A proline, set between a lysine and an alanine in a loop, is the landmark of this site on a YbaK/aminoacyl-tRNA synthetase-associated domain-containing protein from Lactobacillaceae. Our partner for it is a 92-residue minibinder. All structures and outcomes here are model predictions, and experiments might show something different.

Target: MSLENVRSFFKQYQLENRIHVFDESTATVAEAAAVLEVKPEQIAKTLAFSLKERPIVIVTEGTAKISNPKYKAAFKQRAHMVKADELEDLIGHPLGGVCPFALKPAVDVYLDESLKKHDVIYPAAGTANAAVKLTVAELEKYAQPVAWVYVIKE

Starting binder: DEHDDARQREFLRLLRRRMMRQPPMPMTPERMEEIAEAIAALVEREGQDPELVEEFLRANAREMGYSPEVAEELLRRFLRNFGERAARRAAQ

The two are predicted to dock like this:
Amino acid sequence: MSLENVRSFFKQYQLENRIHVFDESTATVAEAAAVLEVKPEQIAKTLAFSLKERPIVIVTEGTAKISNPKYKAAFKQRAHMVKADELEDLIGHPLGGVCPFALKPAVDVYLDESLKKHDVIYPAAGTANAAVKLTVAELEKYAQPVAWVYVIKE
Amino acid sequence: DEHDDARQREFLRLLRRRMMRQPPMPMTPERMEEIAEAIAALVEREGQDPELVEEFLRANAREMGYSPEVAEELLRRFLRNFGERAARRAAQ
């Protein structure tokens, strides 16, 4: 279902061939990197947070970790992760498949500057065994972020 | 006026993103309600005129793949949701 939504999203741009579905799990950065045979830094992970007035996602490179002080400076509140059992209802994707595409209408997207070190990156594609191959420019174009942020640890 | 134009362009960009038919599937009542709620929250958050939503739909619904019937129903749901939010705000 969520994979079908991501497929339909990219089909409208004739990019559905960028989506790869695997027999193995790609639910974690380490699993995705191993299956795709790329460095963990080339995995784009999508983290979901609940702001007081809206859900958001932040996309970072796979090895990056959120800095609570930088997050608070950018969003003016402490980080509150969306719980796994709320992800599908709030974001539109299950755990392991969260990506910035085919989201629930209320969700705002942010891209972290950590992504800019790479040309090609691999977000999830709506399920725990699928990924999509994009350039960072394509990620920005199709995810349509509200803004770029810098919210990772040094 | 340049400031107002820039704010309106950004609002319309965000409005389009809320209304994108993703995935391009039939517009169920549940999906229309989700979109209408998201649009009402956006209009309230950005302090924009709700009439811009009607103008935007009239100008862009066909391009976004909405039939006139779906666009009209979406507008009705938006106006109801926006009014409910305004009522809650007044009661606080």
């Amino acid at each position: 279902m969520s994979l079908e939504n991501v497929r339909s999203f990219f089909k409208q741009y004739q990019l559905e061939n960028r989506i790869h579905v695997f027999d193995e799990s790609t639910a974690t950065v380490a699993e995705a990197a191993a299956v795709l045979e790329v460095k963990p830094e080339q995995i784009a992970k999508t983290l979901a947070f609940s702001l007081k007035e809206r859900p958001i996602v932040i996309v970072t490179e796979g090895t990056a970790k959120i800095s609570n002080p930088k997050y608070k400076a950018a969003f003016k509140q402490r980080a509150h992760m969306v719980k796994a059992d709320e992800l599908e209802d709030l974001i539109g994707h299950p755990l392991g498949g969260v990506c910035p595409f085919a989201l629930k209408p209320a969700v705002d997207v942010y891209l972290d500057e950590s992504l800019k070190k790479h040309d090609v990156i691999y977000p999830a594609a709506g399920t725990a065994n699928a990924a999509v191959k994009l350039t960072v420019a394509e990620l920005e174009k199709y995810a349509q972020p509200v803004a770029w942020v810098y919210v990772i640890k040094e | 006026d340049e400031h107002d134009d820039a704010r309106q362009r950004e609002f319309l960009r965000l409005l389009r993103r809320r209304m994108m038919r993703q995935p391009p599937m039939p517009m169920t009542p549940e999906r229309m309600e989700e979109i209408a709620e998201a649009i009402a929250a956006l209009v309230e958050r950005e302090g924009q005129d709700p009439e811009l939503v009607e103008e935007f739909l009239r100008a862009n619904a066909r391009e976004m793949g909405y039939s006139p019937e779906v666009a009209e129903e979406l507008l009705r749901r938006f106006l109801r949701n926006f009014g409910e939010r305004a009522a809650r705000r007044a009661a606080q």

That proline is the target's Pro105. The binder's second helix rests against it, while the first helix reaches the target's nearby Asp108 and its Gln144–Val146 loop. Every substitution is made in the binder, on the current lead.

Problem: What does asparagine do in place of Arg17, in the first helix?

Solution: The variant ranks higher and becomes the current lead. Arg17 has a salt bridge to the target's Asp108, a hydrogen bond to the Val107 backbone and contact with Gln144; asparagine keeps only the last. However, binder Arg18, Pro23 and Met25 gain contacts with target Ala106, Phe9 and Asn5, respectively. Removing this arginine may let its neighbours settle better.

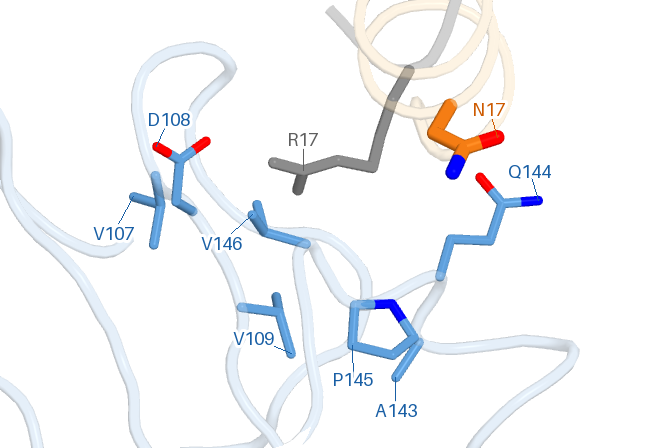
Asparagine (orange, new) replaces Arg17 (gray, old), with target residues including Asp108 and Gln144 in blue. Throughout, dashed lines are the polar contacts of just the one model drawn; the description keeps to bonds found in a majority of the models.

Problem: Does aspartate in place of Asn81, in the fourth helix, matter?

Solution: Predicted binding is essentially unchanged, and Asn81 stays. Neither side chain makes lasting contact with the target, which probably explains why the added charge goes unnoticed.

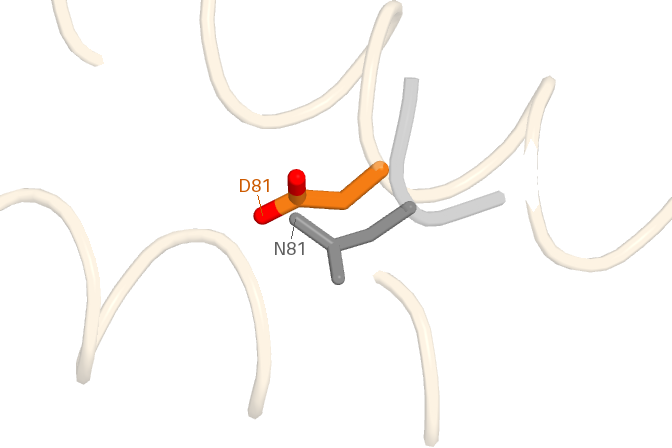
Aspartate replaces Asn81, with no target residue near enough to draw.

Problem: How does methionine fare in place of Arg45, in the second helix?

Solution: Predicted affinity is far lower. Arg45 lies against the target's like-charged Arg54 but also forms a salt bridge with Asp108. Methionine removes both the repulsion and the attraction, and the variant cannot be placed reliably. The attraction may matter more in this lead.

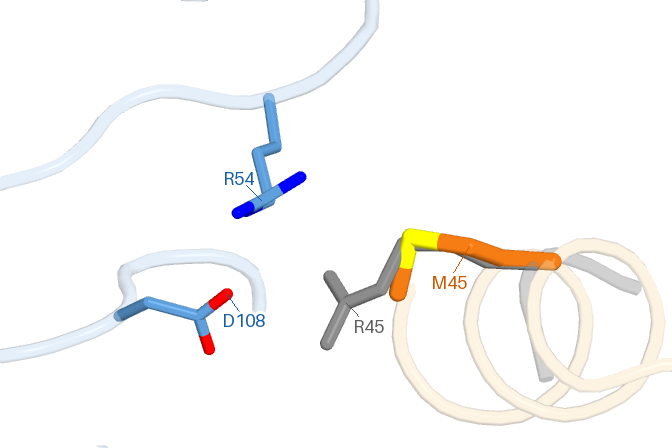
Methionine replaces Arg45 near target Arg54 and Asp108, with the variant laid onto the earlier pose.

Problem: What about tyrosine in place of Arg21, in the first helix?

Solution: This variant ranks far lower, and its position on the target is uncertain. Arg21 hydrogen-bonds to the backbone of the target's Pro105 and Val107. A rigid ring with one hydroxyl probably cannot reproduce those bonds.

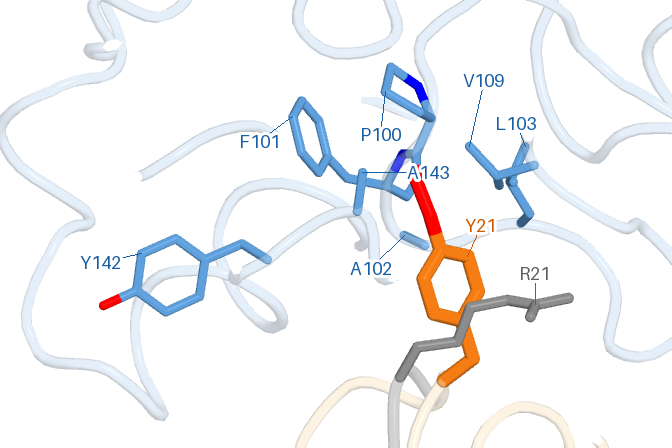
Tyrosine replaces Arg21, shown with target Phe101, Leu103 and Val109.

Problem: Suppose we put phenylalanine in place of Asn17?

Solution: It ranks about level with the current lead, so Asn17 stays. The ring keeps contact with the target's Gln144 and adds Ala143, but binder Leu14 and Pro23 lose touch with target Val146 and Phe9. Gains and losses seem to cancel, and small size is evidently not required here.

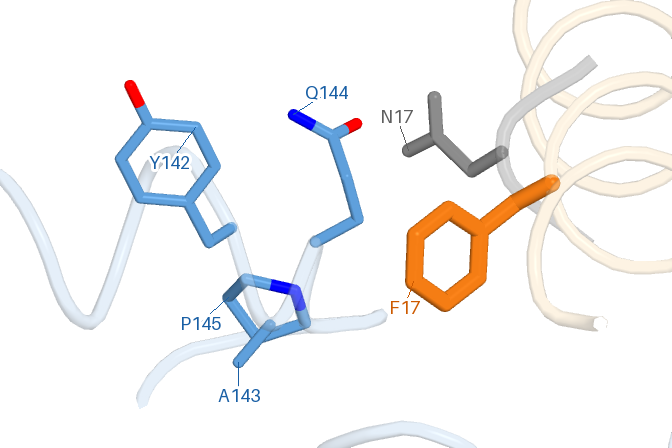
Phenylalanine replaces Asn17 beside target Ala143 and Gln144.

Problem: What follows from glutamate in place of Arg18, in the first helix, with lysine in place of Arg45?

Solution: The pair is predicted to impair binding, and no dependable pose emerges. In the lead, both arginines form salt bridges with the target's Asp108, and Arg18 also hydrogen-bonds to the Pro105 and Ala106 backbone. Lysine preserves the charge, whereas glutamate could repel Asp108, but their effects cannot be separated.

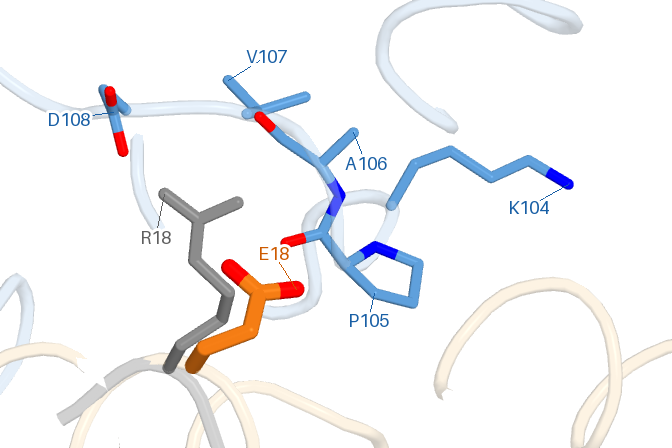
Glutamate replaces Arg18 near target Pro105 and Asp108, with the variant laid onto the earlier pose.

Problem: What happens with lysine in place of Arg21?

Solution: Predicted binding is weaker, and the placement is doubtful. Positive charge alone appears insufficient. Arginine's broad guanidinium group can donate hydrogen bonds to the target's Pro105 and Val107 backbone together, which lysine's single amino group would struggle to match.

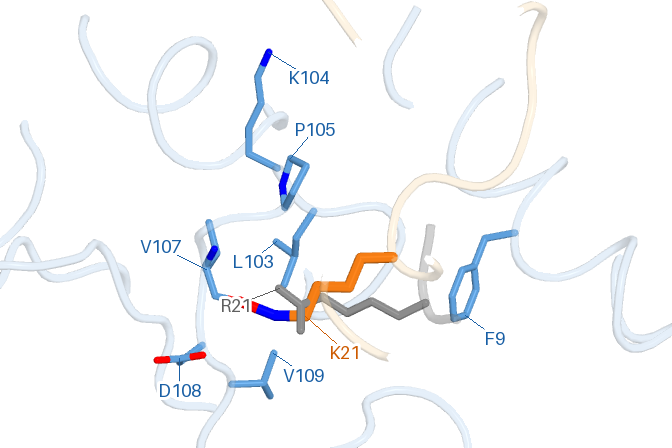
Lysine replaces Arg21 near target Pro105, Val107 and Asp108.

Problem: And valine in place of Arg21?

Solution: The variant ranks far lower, again without a trustworthy pose. Valine is short and its side chain donates no hydrogen bonds, so it presumably leaves those target backbone groups without a partner.

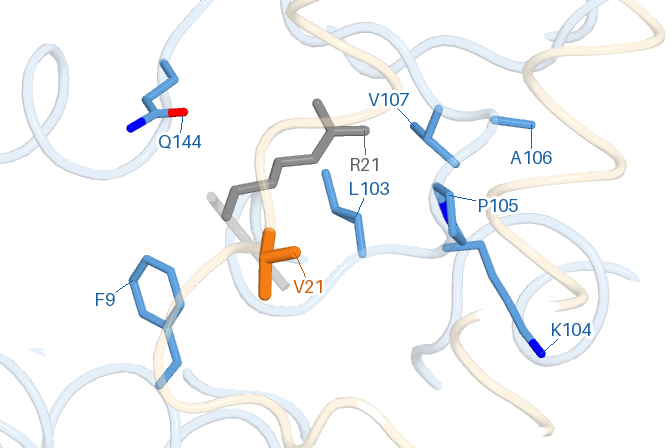
Valine replaces Arg21, shown with target Leu103, Pro105 and Val107.

Problem: How does glutamate in place of Arg18 fare with methionine in place of Gln22, also in the first helix?

Solution: Predicted affinity is much lower, and no clear binding arrangement appears. Gln22 rests on the target's Pro105, while Arg18 grips that loop and Asp108. Charge reversal is again a plausible cause, though methionine may contribute.

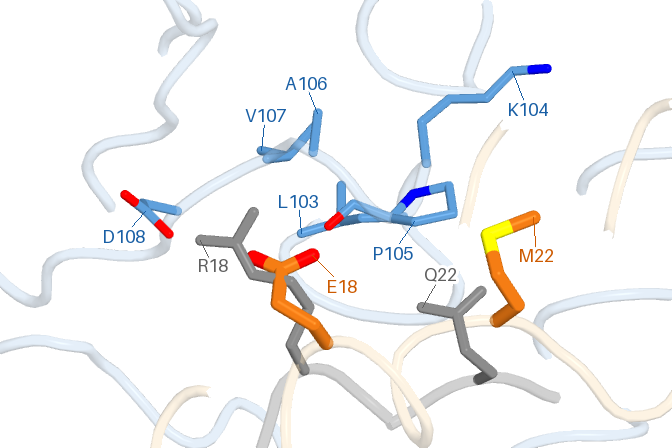
Glutamate and methionine replace Arg18 and Gln22 near target Pro105 and Asp108, with the variant laid onto the earlier pose.

Problem: What of arginine in place of Met20 and alanine in place of Pro23, at the end of the first helix?

Solution: Predicted binding is much stronger, and this becomes the current lead. Met20 only grazes the target's Tyr13 and Gln144, whereas Arg20 makes a backbone hydrogen bond with Gln144. Ala23 gives up the proline's contacts with target Phe9 and Ala102. Meanwhile, binder Arg21 gains a salt bridge to Asp108 as Arg45 loses its own, and Asn17 reaches target Val146. Alanine suits a helix better than proline and may help this rearrangement, but neither substitution can take sole credit.

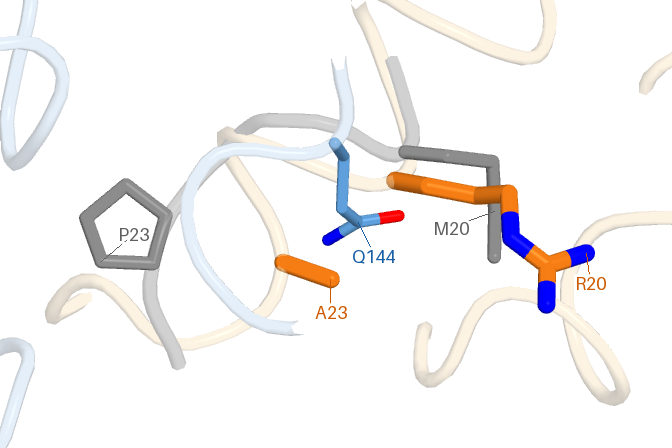
Arginine and alanine replace Met20 and Pro23, shown with target Gln144 and the old binder laid onto the new pose.

Problem: What does phenylalanine do in place of Arg18?

Solution: It ranks lower. The ring lies on the target's Pro105 but gives up the Asp108 salt bridge and the hydrogen bond to the Ala106 backbone. Binder Leu14, Gln22 and Ala38 also lose contacts. Arginine's polar bonds seem worth more than the ring's packing, despite the like charge of target Arg54 nearby.

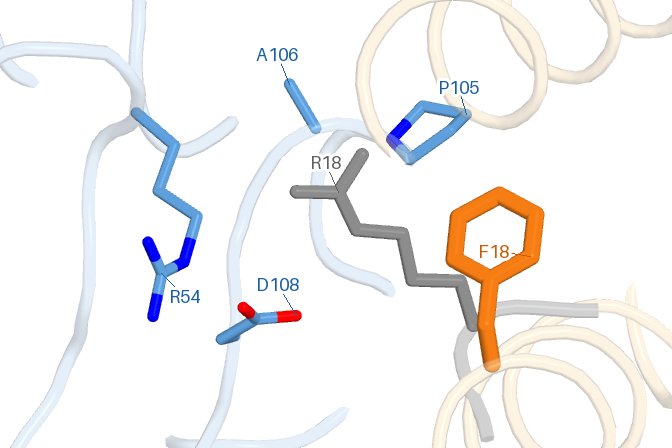
Phenylalanine replaces Arg18 among target Arg54, Pro105, Ala106 and Asp108.

Problem: How about histidine in place of Arg20?

Solution: Histidine is predicted to impair binding. It touches the target's Gln144, but the backbone hydrogen bond disappears. Arginine may hold the helix end in a better position, although the contacts say little about why.

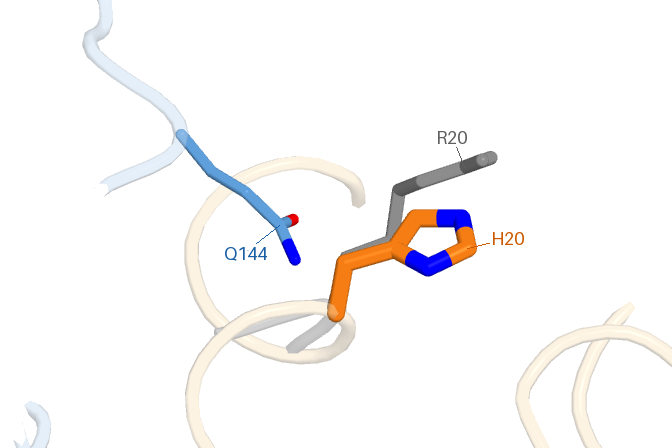
Histidine replaces Arg20 beside target Gln144.

Problem: What results from phenylalanine in place of Asn17 with isoleucine in place of Arg21?

Solution: The variant ranks far lower, and the binder shifts. Asn17 now hydrogen-bonds to the target's Gln144 and Pro145 backbone, and Arg21 to the Val107 and Gln144 backbone, besides pairing with Asp108. The replacements trade these bonds for packing, both touching target Phe9. Earlier results make losing Arg21 the likelier cause, but phenylalanine was tolerated in a different lead and may also contribute.

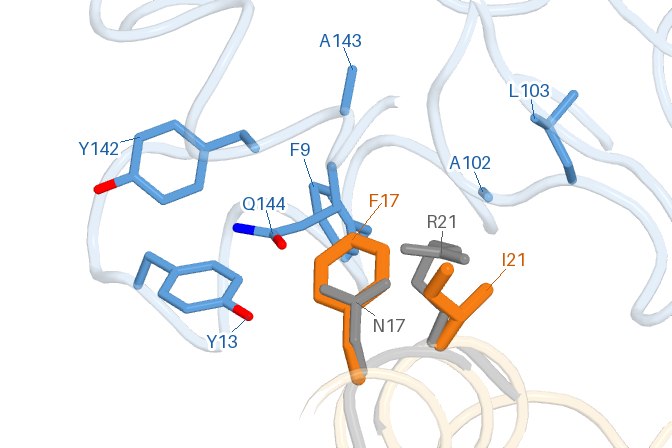
Phenylalanine and isoleucine replace Asn17 and Arg21 near target Phe9, Ala102 and Gln144, with the old binder laid onto the new pose.

Problem: What if tyrosine in place of Leu14, in the first helix, accompanies glutamate in place of Arg18?

Solution: Predicted binding is far weaker, and the pose is unresolved. Tyrosine may crowd the target's Val146, where leucine sits, while glutamate cannot form Arg18's salt bridge with Asp108. Every variant carrying Glu18 has ranked lower, though none tests it alone.

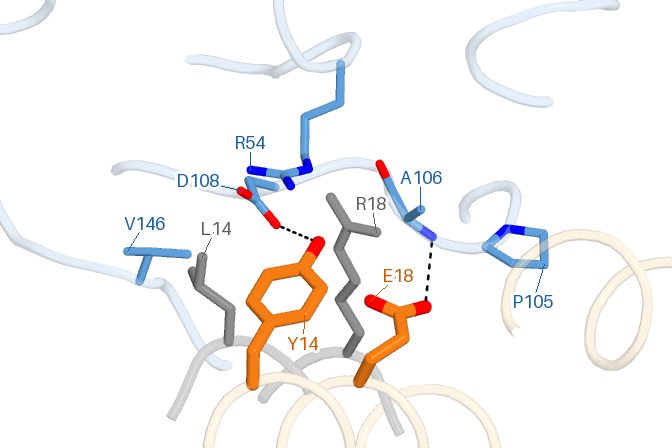
Tyrosine and glutamate replace Leu14 and Arg18 near target Val146 and Asp108.

Problem: What does leucine do in place of Ile35, in the second helix?

Solution: Predicted affinity is higher, and leucine is kept. Both isomers lie against the target's Pro105. Binder Arg18 regains a hydrogen bond to the Pro105 backbone and no longer sits close to target Arg54. Leucine's different branching may let the helices seat more comfortably around the loop.

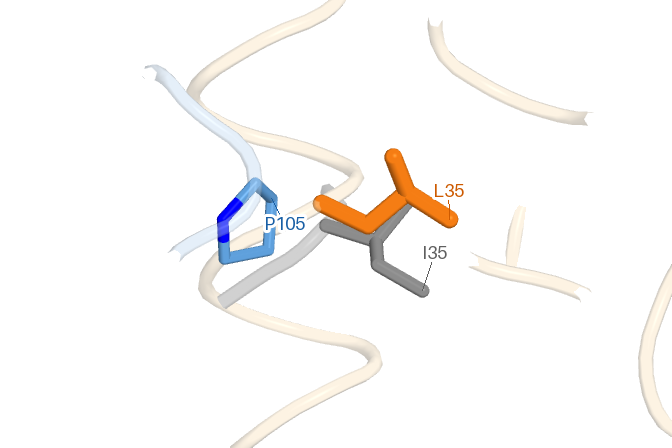
Leucine replaces Ile35 against target Pro105.

That variant is the best overall, carrying Asn17, Arg20, Ala23 and Leu35. It ranks far higher than the start, and its interface is predicted with confidence.

Final binder: DEHDDARQREFLRLLRNRMRRQAPMPMTPERMEELAEAIAALVEREGQDPELVEEFLRANAREMGYSPEVAEELLRRFLRNFGERAARRAAQ

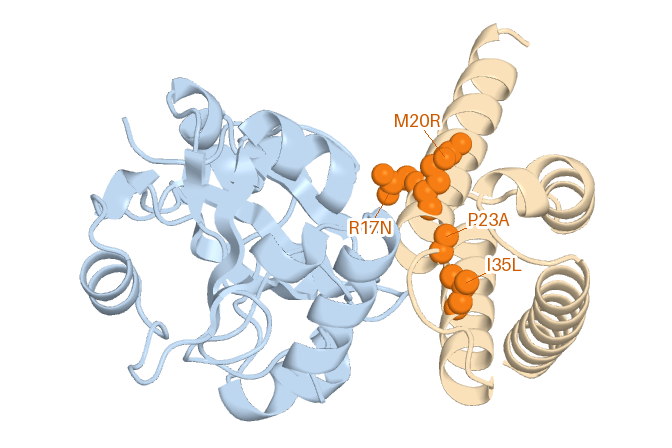
The final complex shows the target in pale blue, the binder in pale orange and the changed side chains as orange spheres.

What does this target want? The predictions favor arginines at binder positions 18 and 21, pairing with the target's Asp108 and hydrogen-bonding to the Pro105–Val107 backbone. They favor leucine at 35 against Pro105, and Arg20 together with Ala23 at the end of the first helix. Position 17 is more tolerant, with asparagine bonding to the target's Gln144–Pro145 backbone. In the final model, binder Leu14 and Met25 add hydrophobic contact with target Val146 and Phe9, and binder Glu34 pairs with target Lys104, though none was tested alone.

The predictions argue against replacing Arg21, even with lysine, and against a ring or, probably, an acid at 18. Histidine at 20 and methionine at 45 also fare poorly. Around these target loops, nonpolar packing appears a poor exchange for arginine's well-placed polar bonds.